# Nanobody mutations at the interface with a bacterial RNA methyltransferase

The target was a bacterial RNA methyltransferase, possibly a single domain of it.

Target sequence: MAYDEGLSFRVEEILADTSAFIAKKMFGGIGYLFRGNMTCGVIQNALIVRLSQQDYQTALQKPNTRKFEMTGKEMRGWLLVDPDGTSDDNDLKNWINSALQFSATLPPK

Starting nanobody, numbered sequentially along the chain: QVQLQESGGGLVQAGGSLRLSCAASGSISSFRGMTWYRQAPGKQREWVATMRSSGTTIYASSVEGRFTLSRDNAKNTVYLQMNSLKPEDTAVYYCNLRQRGSNYWGQGTQVTVSS

Here is the predicted structure of the unmutated complex.
Amino acid sequence: MAYDEGLSFRVEEILADTSAFIAKKMFGGIGYLFRGNMTCGVIQNALIVRLSQQDYQTALQKPNTRKFEMTGKEMRGWLLVDPDGTSDDNDLKNWINSALQFSATLPPK
Amino acid sequence: QVQLQESGGGLVQAGGSLRLSCAASGSISSFRGMTWYRQAPGKQREWVATMRSSGTTIYASSVEGRFTLSRDNAKNTVYLQMNSLKPEDTAVYYCNLRQRGSNYWGQGTQVTVSS
Repeated sequence: MAYDEGLSFRVEEILADTSAFIAKKMFGGIGYLFRGNMTCGVIQNALIVRLSQQDYQTALQKPNTRKFEMTGKEMRGWLLVDPDGTSDDNDLKNWINSALQFSATLPPK
Repeated sequence: QVQLQESGGGLVQAGGSLRLSCAASGSISSFRGMTWYRQAPGKQREWVATMRSSGTTIYASSVEGRFTLSRDNAKNTVYLQMNSLKPEDTAVYYCNLRQRGSNYWGQGTQVTVSS
């Protein structure tokens, strides 16, 4: 299944400038792991980021964001950001940095 | 500072062809890639195709086999050859140039495919 590989390219360039990561292709997208923890990725045309529960609730109030659901069930802490929320490079960097900050609080795997 | 200019859009009958150009001017410090997106009215912007600095090209499944990217390094221009066009390809086409630390968007060029 296809995902926005232009966006994934931008995400990878930003991650390479700030930290080591492992890219892992998945059904319908690509995920990026920092210290063994899934941190962010691209699903179809959207960026997905993993945030703290507090930051997740705040982020849902922002434009171009929506819940990520699997089998109709909300995956709390996982936020989708649609294309208008990632077109600006500073906005994209801010989302990725927020995900890295949360991931850095998790024990390495 | 980089400026992008798309051209080559227009009206074409289904089954026809168009060639879009995305010409870059200004201070290009480091080319990382060029991506085409499209947006039809009432829809979200959709990824179409990407050329990486290596020359590797990748296409959305809806256009693979019909669209081809190429680059003229001397002119800092990337081309999107669009063959076997369908009414579903009707959209404004935008180019995005990625360089280290930044990206730039063009203003878009309209492609309309009539049945």

All structures and binding effects described here were computed, and none was measured experimentally.

## The CDRs and target E5, F9 and D89

The first variant, R32K+N103H, was predicted to bind more loosely than the starting design. In CDR1, R32 had lain against target F9 and formed a salt bridge with E13. In CDR3, N103 had contacted target D89 and hydrogen-bonded to the backbone of S87. The variant could not be placed reliably, and neither mutation could be blamed individually.

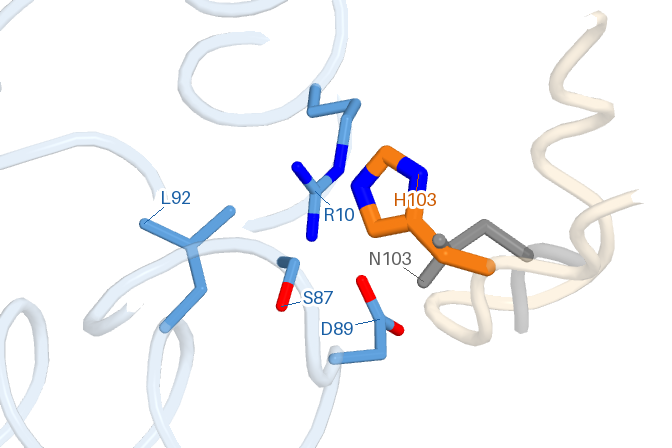
N103H overlaid on the earlier pose near target S87 and D89, with the old side chain in gray, the new one in orange and target residues in blue. In every panel, a dashed line is a polar contact in that particular model; the text goes by what most predictions agree on, which may be fewer bonds.

Following I58D+N103Y, the modelled complex was less stable. Its geometry was uncertain, but replacing I58 of CDR2, which touched target E5, with aspartate may have brought negative charges together. Losing the N103 hydrogen bond could also have contributed.

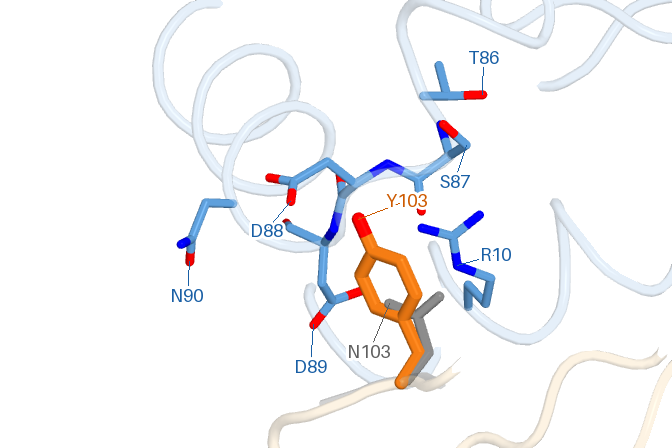
N103Y overlaid on the earlier pose near target R10, S87 and D89.

R52V was classed as affinity-reducing in the prediction. R52 in CDR2 had rested against target F9, and the variant had no well-defined binding mode. A short, branched valine may have been unable to reach the ring.

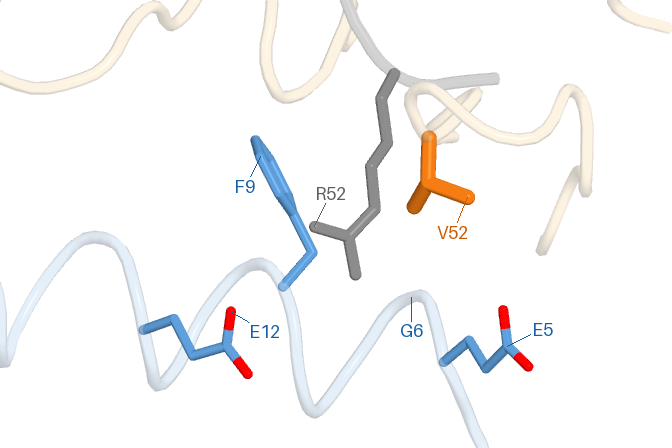
R52V with target E5, G6, F9 and E12.

The G33R variant was a looser predicted binder than the starting design. G33 in CDR1 had only grazed target F9. No dependable pose emerged with arginine, possibly because it was too large for the space.

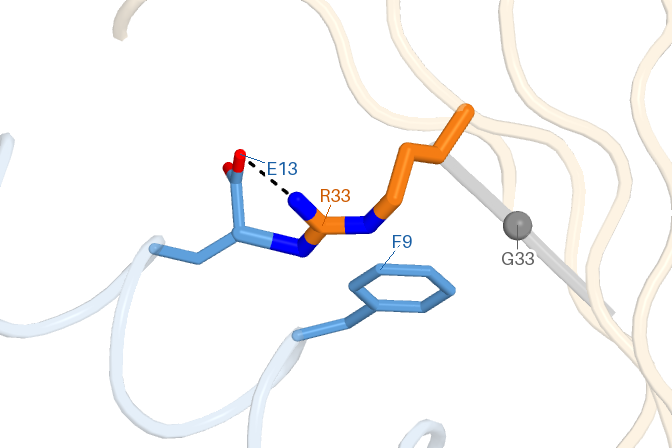
G33R with target F9 and E13.

With R32F+R52P, the computed stability of the complex fell. Both arginines had contacted target F9, and phenylalanine could not reproduce the salt bridge from R32 to target E13. The arrangement of the new side chains was unresolved, as was their share in the loss.

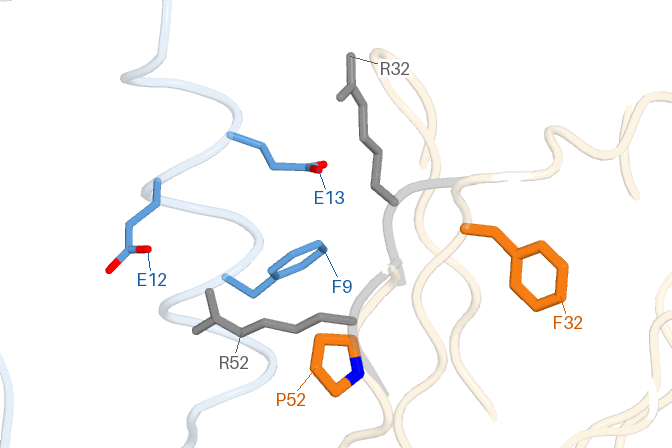
R32F+R52P with target F9, E12 and E13.

The prediction marked R52Q as affinity-reducing. Glutamine retained more length than valine, yet this variant also lacked a credible pose. The binder's contact with target F9 may have needed a still longer side chain, a positive charge or both.

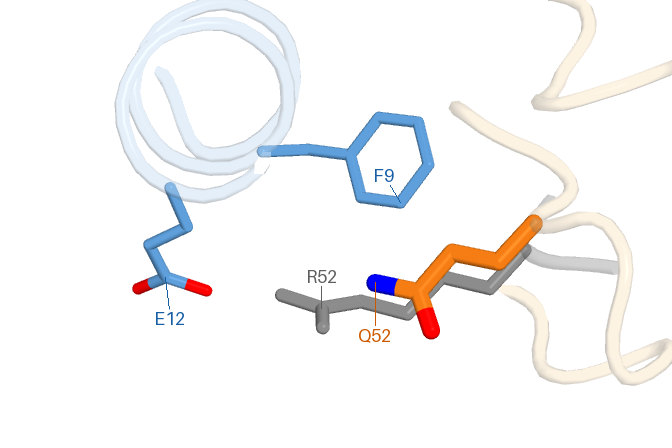
R52Q with target F9 and E12.

T35H gave a binder expected to hold the target more loosely than the starting design. T35 in CDR1 had made marginal contact with target G6. An imidazole ring might have crowded the helix there, although the variant's placement was too uncertain to tell.

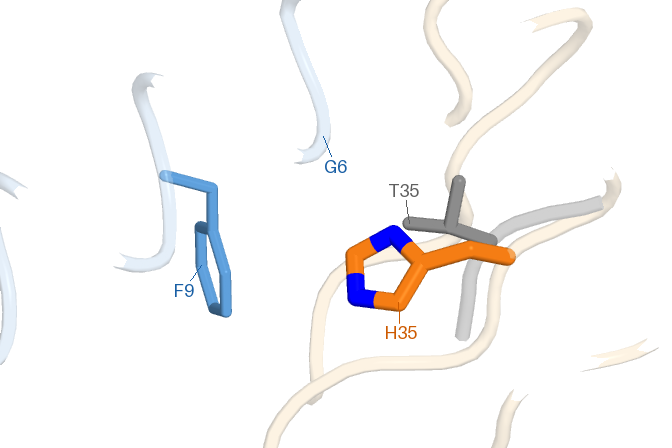
T35H with target G6 and F9.

## CDR2 and CDR3 along the helix bearing target R10

Following R52K+R98Y, the modelled complex was far more stable, and this variant became the current lead. K52 preserved the contact with target F9. R98 in CDR3 had touched target F9 and R10 and formed a salt bridge with D89, but had also held its positive charge close to R10. Y98 gave up that salt bridge and lay across target F9, R10 and E13, while binder R100 gained a salt bridge with target D17. Relief of repulsion and broader packing plausibly helped, though this variant did not separate the two mutations.

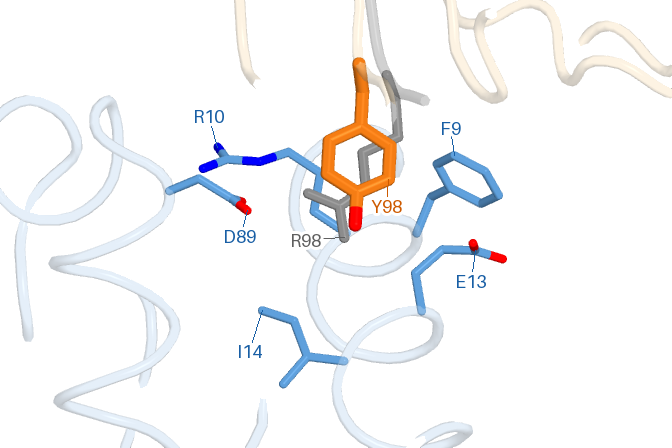
R98Y with target F9, R10, E13 and D89.

I58P ranked as strongly affinity-enhancing in the prediction and was carried forward. Like isoleucine, proline contacted target E5. The new interactions came from binder T50, which settled against target G6 and hydrogen-bonded to its backbone. Proline may therefore have acted indirectly, by adjusting how CDR2 met the helix.

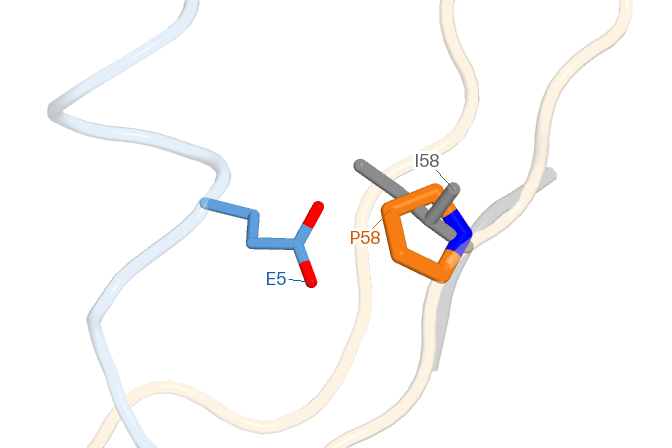
I58P with target E5.

The P58A+G101E variant was predicted to bind about as tightly as the current lead and was not retained. A58 still touched target E5. In CDR3, a backbone hydrogen bond from G101 to target K93 gave way to an E101 salt bridge with the same lysine, perhaps offset by the nearby negative charge of target D17. Binder W47 gained a backbone hydrogen bond to target N45, and binder N103 met target R10.

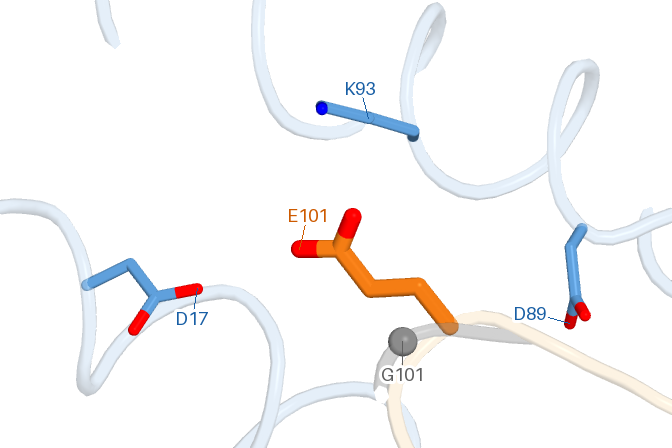
G101E with target D17, D89 and K93.

With Y98K, the computed complex was much less stable. Removing the ring that spanned target F9, R10 and E13 left no trustworthy pose. The loss was consistent with reduced packing and the return of a positive charge near target R10.

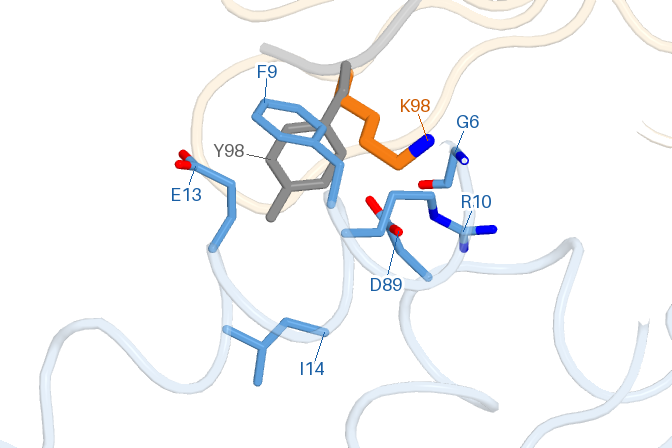
Y98K overlaid on the earlier pose near target F9, R10, E13 and D89.

P58Y+G101N came out as roughly affinity-neutral in the prediction, leaving the current lead unchanged. Y58 maintained contact with target E5, whereas N101 lost the hydrogen bond to target K93 and only brushed it and D89. Binder T50 reached target E5 and W47 hydrogen-bonded to target N45, but binder R45 lost its hydrogen bond to the backbone of target P83. These small changes may have cancelled out.

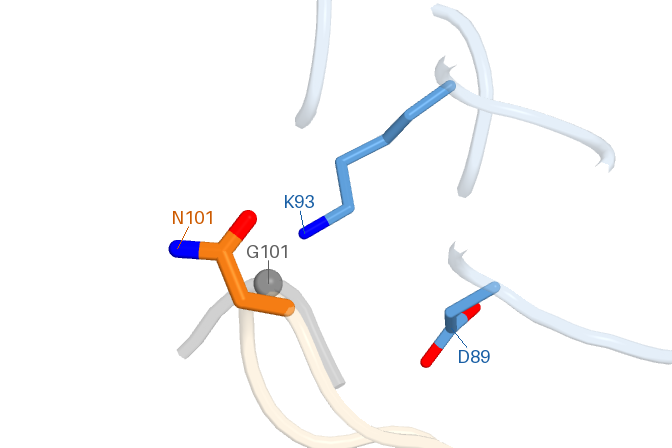
G101N with target D89 and K93.

The Y98R variant was a far looser predicted binder than the current lead. Arginine kept the F9 contact and restored the salt bridge with target D89, but no longer lay against R10 or E13, and its charge again approached R10. The binder shifted: R32 left target F9 and Y37 left target D4, while Q44 engaged target D84 and W47 met target G6. This isolated reversion supported a major role for Y98 in the earlier gain.

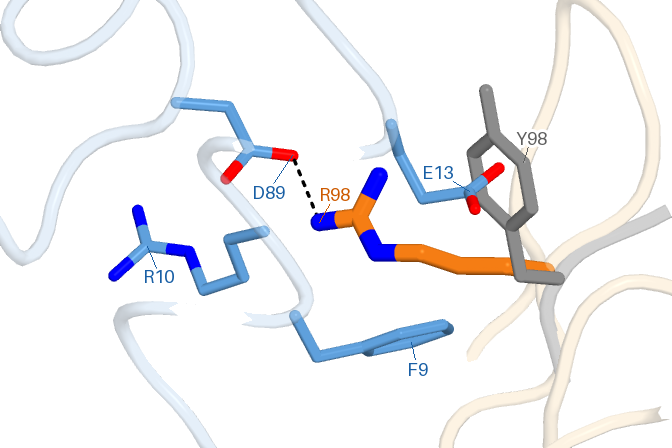
Y98R with target F9, R10, E13 and D89, showing the old binder overlaid on the new pose.

## CDR1 and CDR3 near target F9 and K93

Following G33A+G101S, the modelled complex was more stable, and the variant became the current lead. The added methyl group of A33 turned a glancing contact with target F9 into direct packing. S101 lost the hydrogen bond to target K93 and made only faint contact with it and D89. Binder W47 and N103 gained contacts with target N45 and R10, respectively, as they had in the neutral P58A+G101E variant. A33 thus offered the more obvious explanation, but it was not tested alone.

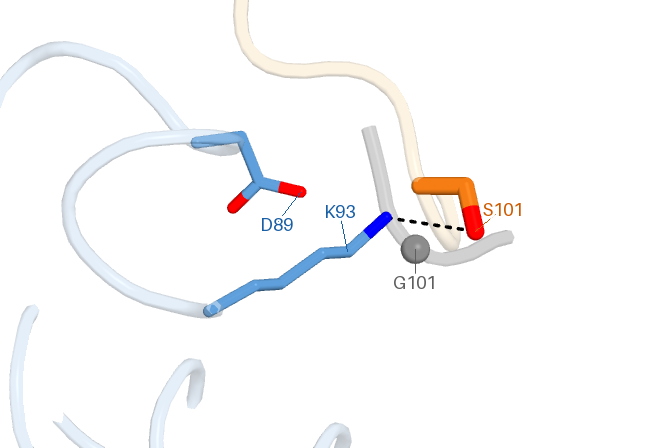
G101S with target D89 and K93.

P58F+Y98R was classed as strongly affinity-reducing by the prediction. F58 stayed against target E5, which binder T50 now also touched, but binder K52 lost the salt bridge it made with E5 in the current lead. R98 paired with target D89, lost the E13 contact and again sat near the like charge of R10. Because Y98R alone had caused a large predicted loss, it was the likelier cause here.

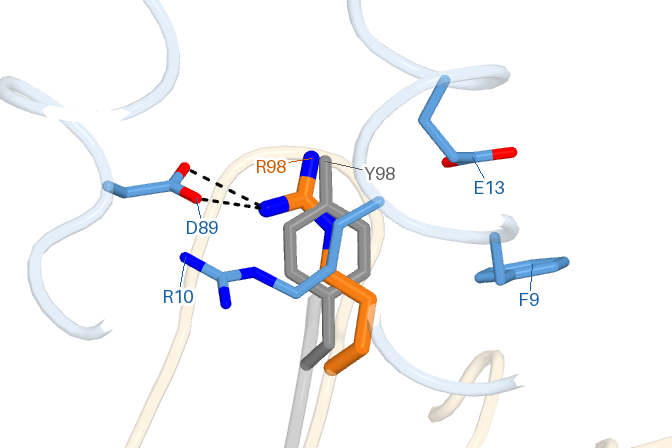
Y98R with target F9, R10, E13 and D89.

The A33S+S101R variant was expected to bind about as tightly as the current lead, which was kept. S33 preserved the contact with target F9. R101 formed a salt bridge with target D17 but came close to the positive charge of K93. This mirrored E101, suggesting that either charge at this position met both attraction and repulsion.

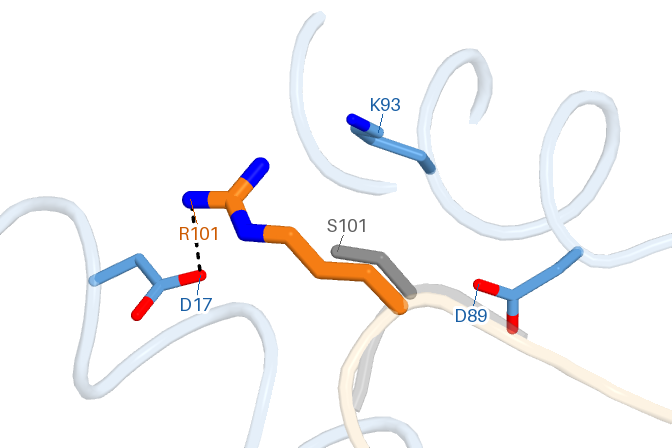
S101R with target D17, D89 and K93.

With Y98L+S101P, the computed stability of the complex declined. L98 touched target F9 and R10 but not E13, while P101, like serine, only skimmed target D89 and K93. New hydrogen bonds from binder N103 to target D89 did not compensate. The smaller predicted loss than with lysine or arginine at position 98 fitted the absence of charge repulsion, although a contribution from P101 could not be excluded.

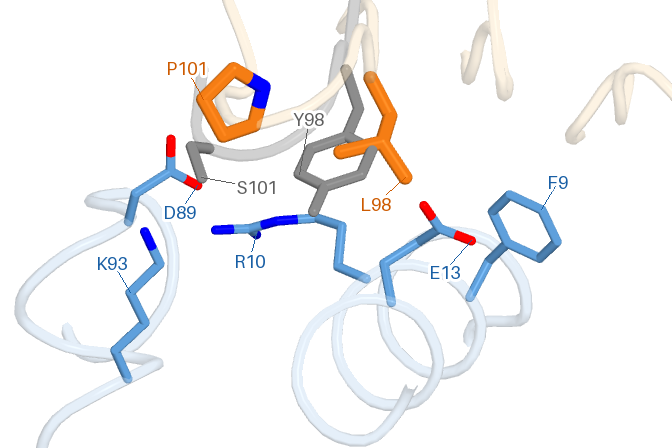
Y98L+S101P with target F9, R10, E13, D89 and K93.

## Final design and interface requirements

The best design carried G33A+R52K+I58P+R98Y+G101S. It was predicted to bind far more tightly than the starting nanobody, with a confidently modelled interface.

Final sequence: QVQLQESGGGLVQAGGSLRLSCAASGSISSFRAMTWYRQAPGKQREWVATMKSSGTTPYASSVEGRFTLSRDNAKNTVYLQMNSLKPEDTAVYYCNLYQRSSNYWGQGTQVTVSS

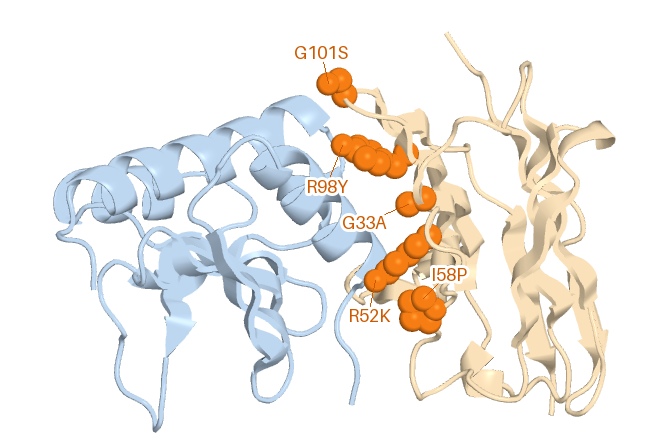
The whole final complex, with the target in pale blue, the binder in pale orange and side chains that differ from the start as orange spheres.

The predictions favored a binder that covered the target helix from E5 to E13, particularly F9. The clearest preference was at binder position 98, for an uncharged tyrosine spanning target F9, R10 and E13. They also favored a small residue at 33 and a long, positive side chain at 52, where lysine reached both target F9 and E5. Proline at 58 improved on isoleucine, although alanine and tyrosine were tolerated in combination with other mutations. Position 101 accepted varied side chains, with no evident benefit from charge.

Binder R32, paired with target E13, and N103, hydrogen-bonded to target S87, appeared worth keeping, though neither was mutated alone. The framework supplied further contacts that were not tested by mutation: Y37 and W47 around target D4, Q44 and R45 along target D82 to D84, and W105 at target S87.

The predictions disfavored a positive charge at binder position 98, even when it formed a salt bridge with target D89. They also argued against bulky residues at 33 or 35, shorter neutral residues at 52 and, less certainly, an acidic residue at 58 facing target E5.